The target was the Apple domain of mouse plasma kallikrein.

Target sequence: CHRDIYKGLDMRGSNFNISKTDNIEECQKLCTNNFHCQFFTYATSAFYRPEYRKKCLLKHSASGTPTSIKSADNLVSGFSLKSC

Starting minibinder sequence: SLDELMDQVLAMIASLFRKYGFKRHEVNYDTVHYFLLAAKLKKENPNMSPKDFKKMIRRIVLAAIKRLQN

Computed backbone of the complex, before any changes:
């Protein structure tokens, strides 16, 4: 079971849902409860683009693994906990 | 480009763990772990050719897989 939260990383893939959540934990819960979500990225309230602050991006990829991983201030990424 | 190289490295790491029968959650963890190591090694070896860099990371991951299986 992979519970780690990766601060300062953007795990990229196919974004299929964008919604506002109050915190990272709520974003991870949405990913865990969504059948299609494999990993997520959450933009904190400090993110430099105001339109993405507190946005929870649910993602998938063909392989189930991020297609790209980038350093990004005030982004946080993690995995679905469905397999826990 | 560096972005393209690192995307290729990420895909290679994930492919290696999947090839050797690791389950999805194990692949996800190990892939991120070795990708972060690869990013650190690229910063420490900025002038290493893309070919040599990929070869180095492949060897590291294959050695790790061998340890994990036995």
């Amino acid at each position: 079971c992979h519970r780690d939260i990766y601060k300062g990383l953007d795990m990229r893939g196919s974004n299929f849902n964008i919604s506002k959540t109050d915190n990272i934990e709520e974003c991870q819960k949405l990913c865990t409860n969504n059948f299609h979500c494999q990993f997520f990225t959450y933009a904190t309230s400090a993110f430099y683009r105001p339109e993405y602050r507190k946005k929870c991006l649910l993602k998938h990829s063909a392989s189930g693994t991020p297609t790209s991983i980038k350093s990004a201030d005030n982004l946080v990424s993690g995995f679905s906990l469905k397999s826990c | 480009s560096l972005d393209e190289l690192m995307d290729q490295v990420l895909a290679m790491i994930a492919s290696l763990f999947r090839k050797y029968g690791f389950k999805r959650h194990e692949v996800n963890y190990d892939t991120v772990h070795y990708f972060l190591l690869a990013a650190k090694l690229k910063k420490e070896n900025p002038n290493m050719s893309p070919k040599d860099f990929k070869k180095m990371i492949r060897r590291i991951v294959l050695a790790a897989i061998k340890r994990l299986q036995n």

All structures and binding effects below were computed, not measured, and should be read as predictions.

The first mutant carried H25N, in binder helix 2, where histidine only grazed target C1, H2 and S83. Grafting it onto the starting sequence left the predicted grip about unchanged, and it was not kept. N25 held no steady contact. Binder E26 gained hydrogen bonds to target C1 and H2 while binder A14 and N28 lost their packing, changes that may have offset each other.

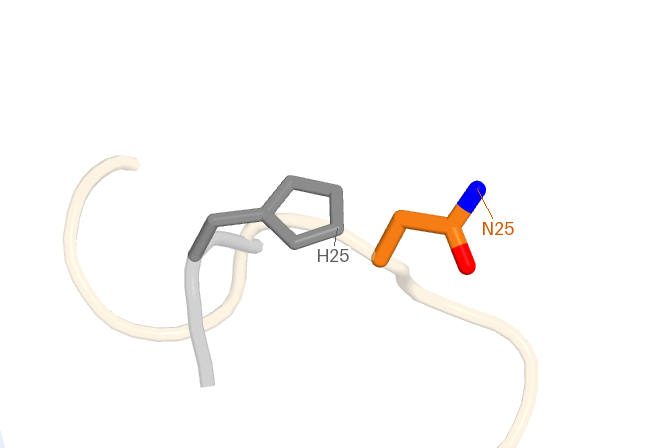
H25N, with the old binder overlaid on the new pose; close-ups show old side chains in gray, new ones in orange and target residues (none here) in blue. Throughout, dashed lines are the polar contacts of just the one model drawn; a bond that most other predictions lack is treated as absent in the text.

D7N/R18K/V32I changed three contact residues. Binder D7 had rested on target S68 and paired with K70, R18 had hydrogen-bonded to target T65, and V32 had sat against target Y6 and F79. The predicted call was far worse. The binder could not be placed reliably, so no contacts explained the loss.

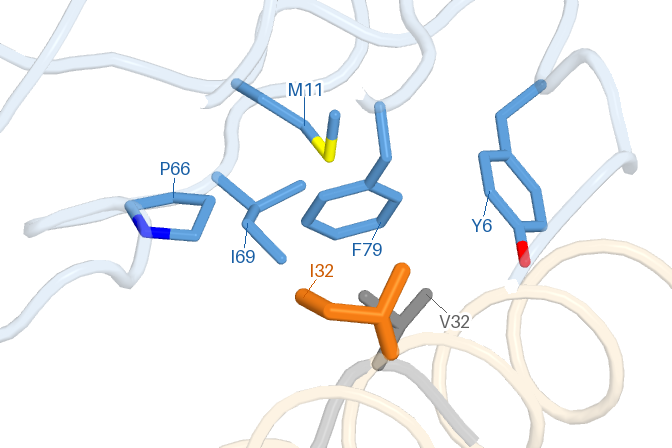
V32I beside target Y6, I69 and F79.

R18K/H25N/Y29H altered the bond to target T65, the light contact at binder position 25, and a tyrosine lying against target H2. The modeled interface was better, and this mutant became the parent sequence, the base for further replacements. Binder K18 kept the bond to target T65 and added one to the S63 backbone, while binder N25 merely brushed target C1. H29 stayed against target H2 and hydrogen-bonded to D4. Its compact polar ring plausibly suited that acidic neighbor, although this mutant did not isolate it.

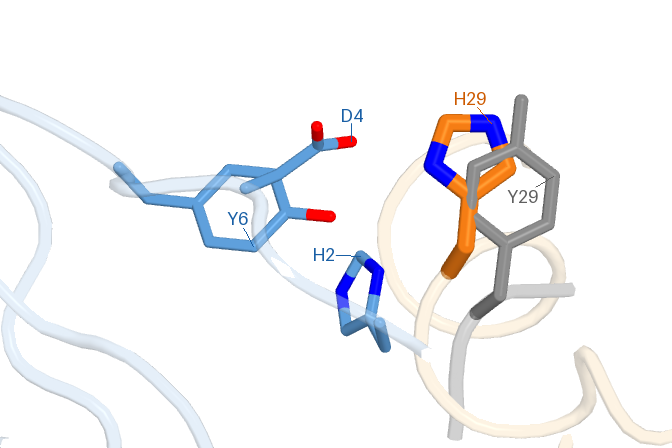
Y29H beside target H2, D4 and Y6.

R24Q/A39V/Q69L replaced residues in binder helices 2 and 3 that had no lasting contact with the target. Applied to the parent sequence, it was predicted to be highly detrimental to binding. No dependable pose emerged, and the old contacts offered no explanation.

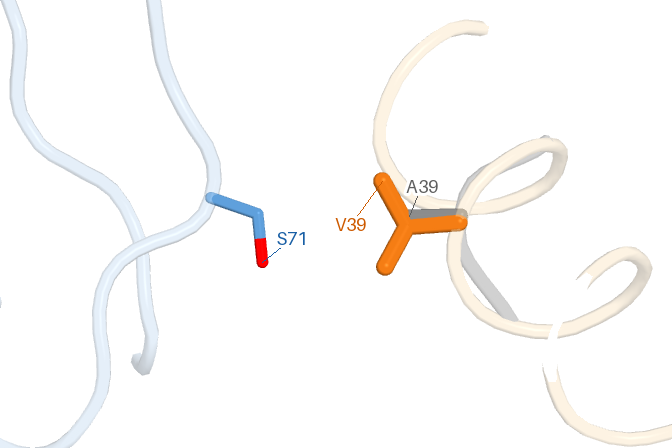
A39V near target S71, with the old binder overlaid on the new pose.

N25E put an acid in place of the asparagine that brushed target C1. It was predicted to enhance affinity and was carried forward. Binder E25 only skimmed target C1 and S83, so direct contacts did not account for the gain.

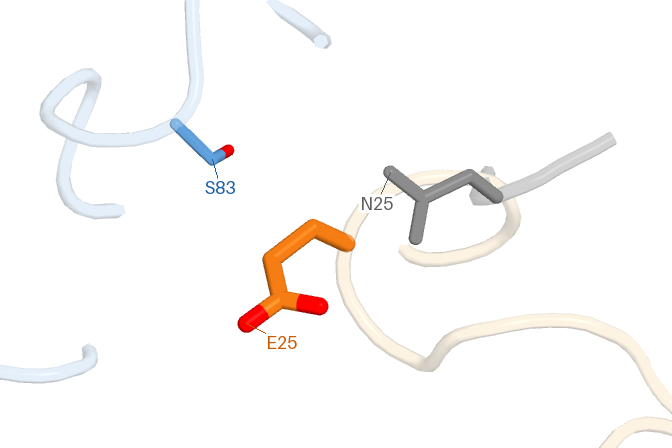
N25E near target S83, with the old binder overlaid on the new pose.

E25T/T31N/V32A changed that glutamate, a threonine grazing target T65, and the valine seated on target Y6 and F79. Grafting these onto the parent sequence greatly loosened its predicted grip, and the binder found no reliable placement. Alanine may have been too small to cover the two aromatic rings, but the other replacements could have contributed.

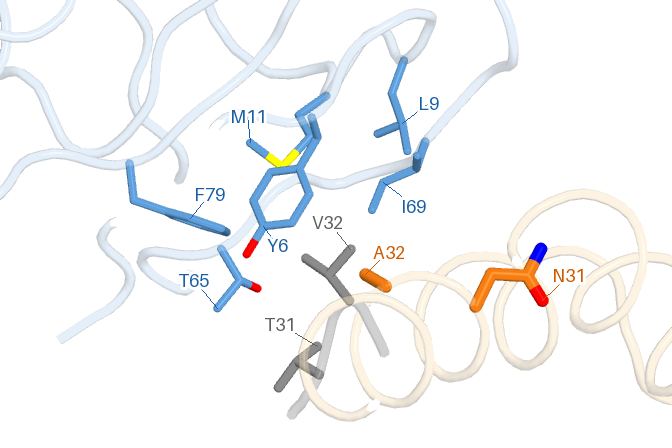
V32A and T31N near target Y6, T65 and F79.

In L10H/E25V/N28F, the helix 1 leucine had lain against target S68 and I69, the glutamate near target C1 and S83, and the asparagine against target F79. The computed verdict was far worse. Binder F28 reached target Y6, M11, P66 and F79, V25 met target H2, and H10 retained target I69. However, the pose shifted, and helix 1 lost contacts with target K70, S68 and T65. The bulky ring may have gained local packing at the expense of the overall fit.

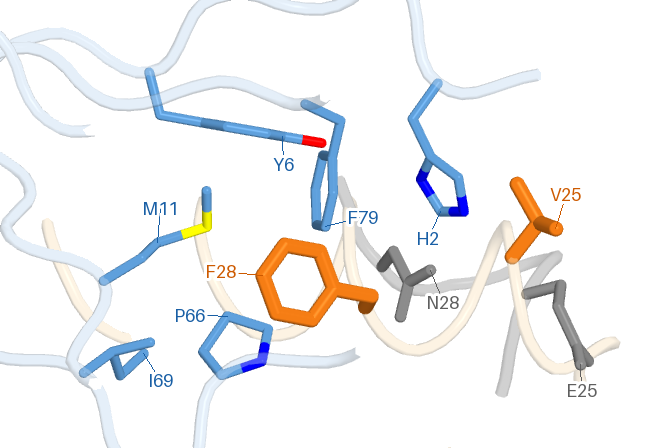
N28F and E25V near target H2, Y6, M11, P66 and F79, with the old binder overlaid on the new pose.

D7E lengthened the helix 1 aspartate that touched target S68 and formed a salt bridge with K70. The modeled interface was about equal to that of the parent sequence, which was retained. E7 kept the packing but lost the bridge, while binder E26 gained a hydrogen bond to target H2. That bridge was apparently dispensable, or its loss was compensated.

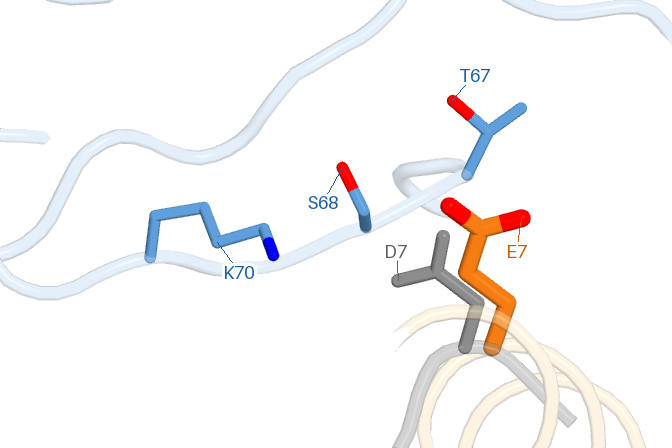
D7E beside target T67, S68 and K70.

D3E/E25H/F35Y involved the binder's other salt bridge to target K70, its light contact with target C1 and S83, and its phenylalanine on target I69. The set was predicted to be detrimental to binding. Binder H25 and Y35 hydrogen-bonded to the target backbone at S83 and I69, respectively, but E3 scarcely reached target K70. Losing the charge pair, or the previously favorable E25, may have outweighed the new bonds.

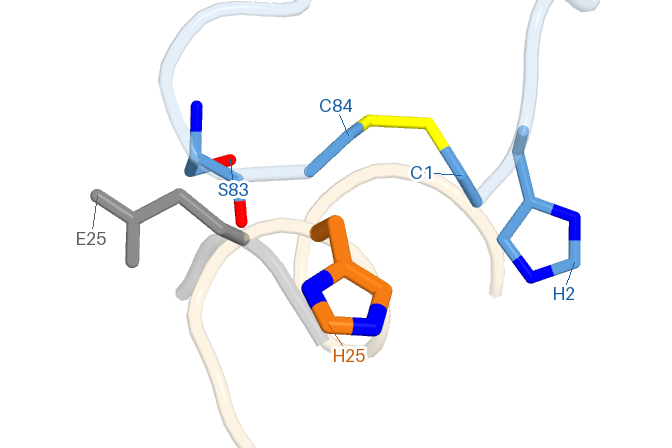
E25H beside target C1, H2, S83 and C84.

D7T/A14Y/N28E replaced the aspartate at target S68 and K70, an alanine against target T65, and the asparagine on target F79. It was predicted to reduce affinity sharply. The binder adopted a different pose, with E28 paired to target K70 and binder T7 and Y14 making only glancing contacts. Tyrosine may not have fitted the alanine's space, and a charge may have been unwelcome beside target F79.

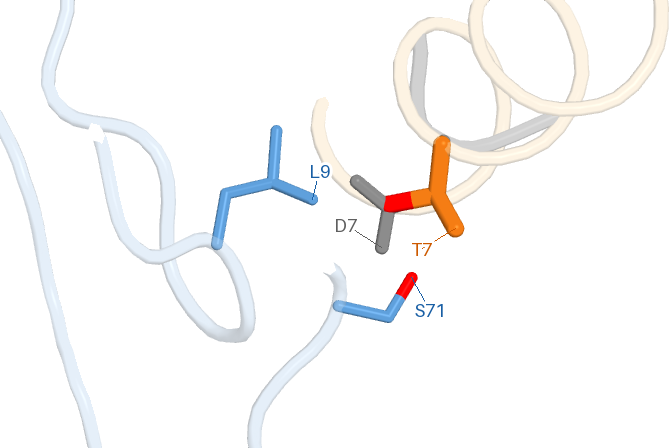
D7T near target L9 and S71, with the old binder overlaid on the new pose.

H29Y restored the original tyrosine where histidine had leaned on target H2 and hydrogen-bonded to D4. This single replacement greatly loosened the predicted grip. Y29 still touched target H2 but made no bond to D4, and binder D7 and A14 lost their packing. New hydrogen bonds from binder E25 and N28 did not make up the difference. This comparison isolated the value of histidine, whose shorter ring probably placed a hydrogen-bond donor where target D4 could accept it.

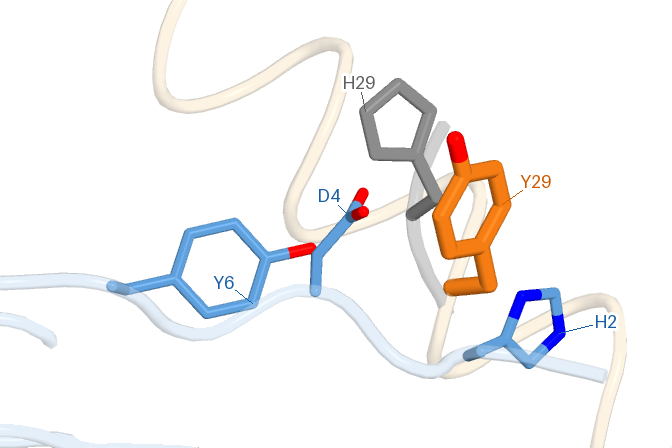
H29Y beside target H2, D4 and Y6.

R24Q/E25N/Q69L was made in a parent sequence whose R24 now lay against target G64 and bonded to its backbone. Binder E25 had skimmed target C1 and S83, and binder Q69 had no stable partner. The predicted call was better, and the mutant became the parent sequence. Q24 rested on target S83, while N25 nestled among target C1, H2, S83 and C84, bonding to the H2 backbone and, through its own backbone, to S83. Binder H29 added packing against target D4, and binder L69 stayed uninvolved. Since N25 had made little contact alongside R24, replacing the arginine may have let this end of helix 2 settle against the target's chain ends.

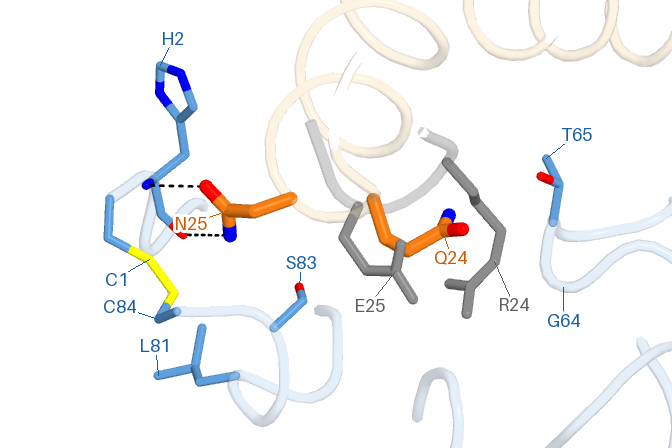
E25N and R24Q among target C1, H2, G64, S83 and C84.

D3Y/K18L/N28F removed the acid paired with target K70, the lysine bonded to the target S63 backbone, and the asparagine on target F79. The modeled interface was far worse than that of the parent sequence, with no trustworthy pose. Losing two polar anchors while adding bulk was a plausible cause, though the effects could not be separated.

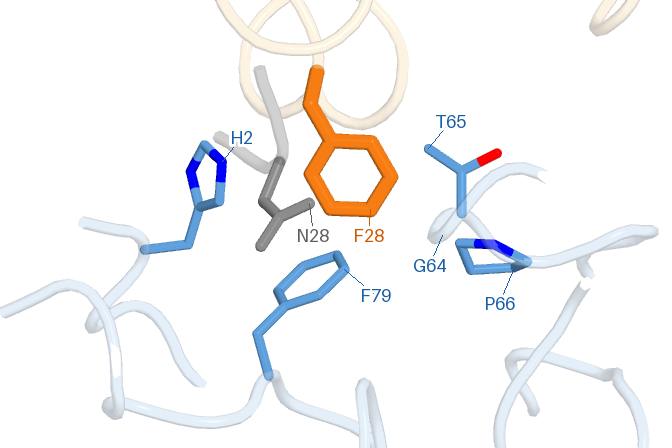
N28F near target G64, T65, P66 and F79.

N25W placed a large ring where asparagine had contacted target C1, H2, S83 and C84. It was predicted to be neutral for binding and was not adopted. W25 kept all four neighbors and the backbone bond to target S83 but lost the bond to H2, while binder L10 gained packing on target P66 and T67. The site appeared to have room to spare, and a bond made by the binder's backbone need not depend on one particular side chain.

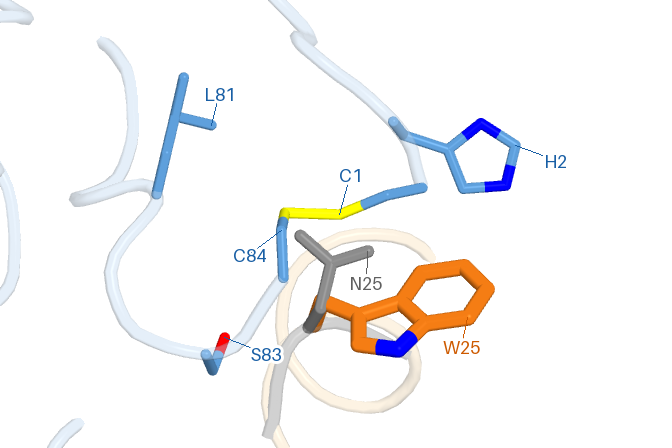
N25W among target C1, H2, S83 and C84.

Q8G/N25H/A39V changed the same asparagine and two binder residues without steady target contacts. It was predicted to be affinity-neutral, so the parent sequence stood. H25 lost target H2 but made two hydrogen bonds with S83, perhaps an even trade, and binder H29 lost its packing on target D4. The tolerance of A39V here suggested that it alone did not explain the result of R24Q/A39V/Q69L.

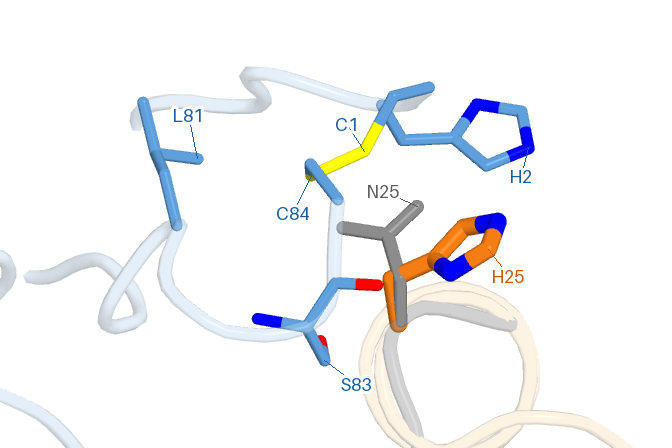
N25H among target C1, H2, S83 and C84.

K18R/N25H/H29Y restored three starting residues at positions that had hydrogen-bonded to target S63, to H2 and S83, and to D4, respectively. Grafting them onto the parent sequence loosened its predicted grip. R18 only grazed target S63 and T65, H25 retained just target S83, and Y29 just target H2. A regained salt bridge from binder D7 to target K70 did not rescue it. As with H29Y alone, losing the bond to target D4 probably contributed.

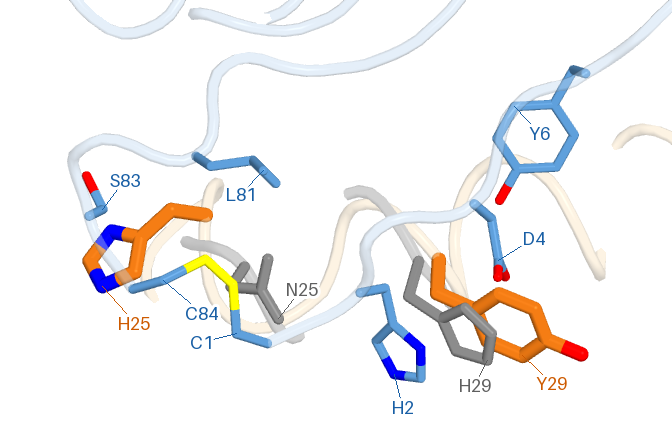
N25H and H29Y near target H2, D4, Y6 and S83.

N25H/E26K/F35Y changed the asparagine at the target's chain ends, a glutamate hydrogen-bonded to target H2, and the phenylalanine on target I69. The computed call was slightly worse. H25 bonded to target S83 and Y35 to the target I69 backbone, but K26 found no steady partner, and binder H29 switched its hydrogen bond from target D4 to Y6. The new bonds may have partly cushioned those losses.

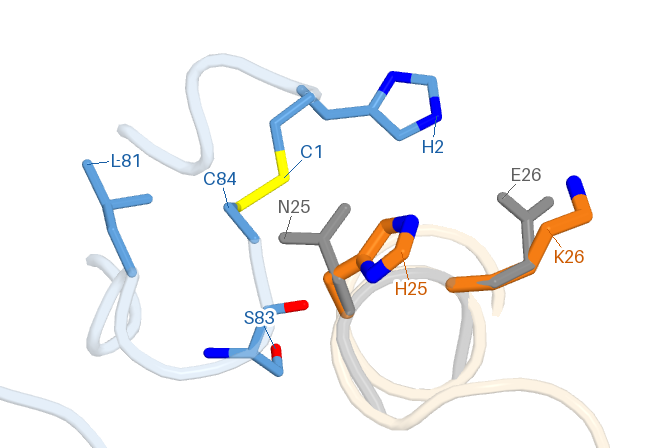
N25H and E26K near target C1, H2, S83 and C84.

N28L/H29V/V32K altered the middle of helix 2, which had covered target F79, H2, D4 and Y6. The predicted interface was far poorer than that of the parent sequence, and no binding mode could be assigned with confidence. Valine could not supply histidine's hydrogen bond, and lysine would have brought a charge onto an aromatic patch, both likely penalties.

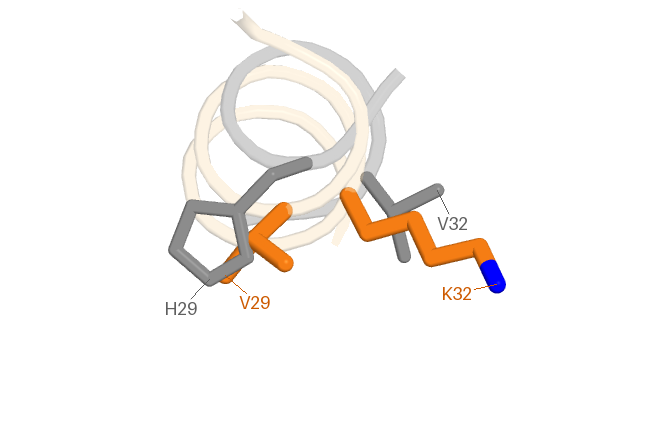
H29V and V32K, with the old binder overlaid on the new pose and no target residue near enough to draw.

K18R/N25H/H33K replaced the lysine bonded to target S63, the asparagine at the target's chain ends, and a helix 2 histidine with no lasting contact. It was predicted to be neutral for binding and was not kept. R18 bonded to target S63 and T65, and H25 to target S83. Binder L36 lost its contact with target L9, and binder H29 lost packing on target D4 but kept the hydrogen bond. Set beside K18R/N25H/H29Y, this pointed to tyrosine 29 as that mutant's likely liability.

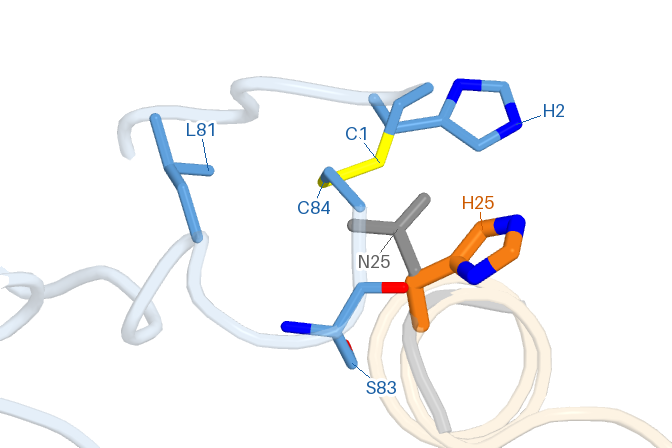
N25H beside target C1, H2, S83 and C84.

The best design came from the R24Q/E25N/Q69L mutant. It differed from the start by R18K/R24Q/H25N/Y29H/Q69L and was predicted to bind far better, with a confidently modeled interface.

Final sequence: SLDELMDQVLAMIASLFKKYGFKQNEVNHDTVHYFLLAAKLKKENPNMSPKDFKKMIRRIVLAAIKRLLN

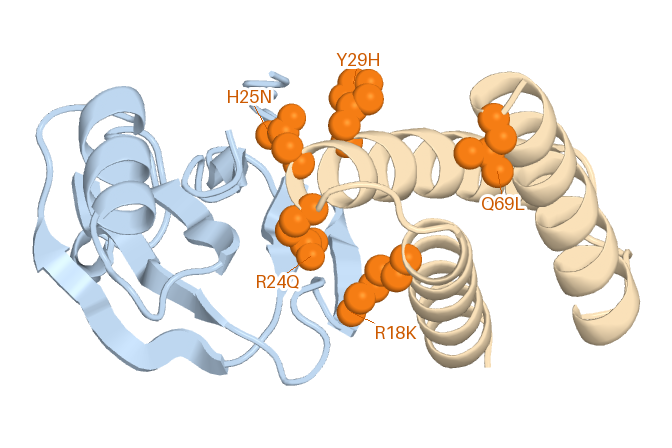
The final complex, with the target in pale blue, the binder in pale orange and side chains that differ from the start as orange spheres.

The predictions most clearly favored histidine at binder position 29, lying against target H2 and hydrogen-bonded to D4. Beside it, they favored retaining a hydrophobic face: V32 on target Y6 and F79, L10 and F35 on target I69, and L36 on target L9. Helix 1 added an aspartate at 3 for target K70, a small alanine at 14 against target T65, and lysine or arginine at 18 for the target S63 backbone, while position 7 accepted either acid. Binder Q24, N25 and E26 engaged the target's chain ends, where position 25 also tolerated tryptophan or histidine.

The predictions disfavored tyrosine at 29 and every mutant that replaced binder D3, L10, A14, N28, V32 or F35. Those six were changed only in combination, so their individual importance remained an inference. Extra bulk or charge at 28 and 32 looked especially risky, and added contacts brought no predicted benefit when the binder shifted out of its pose.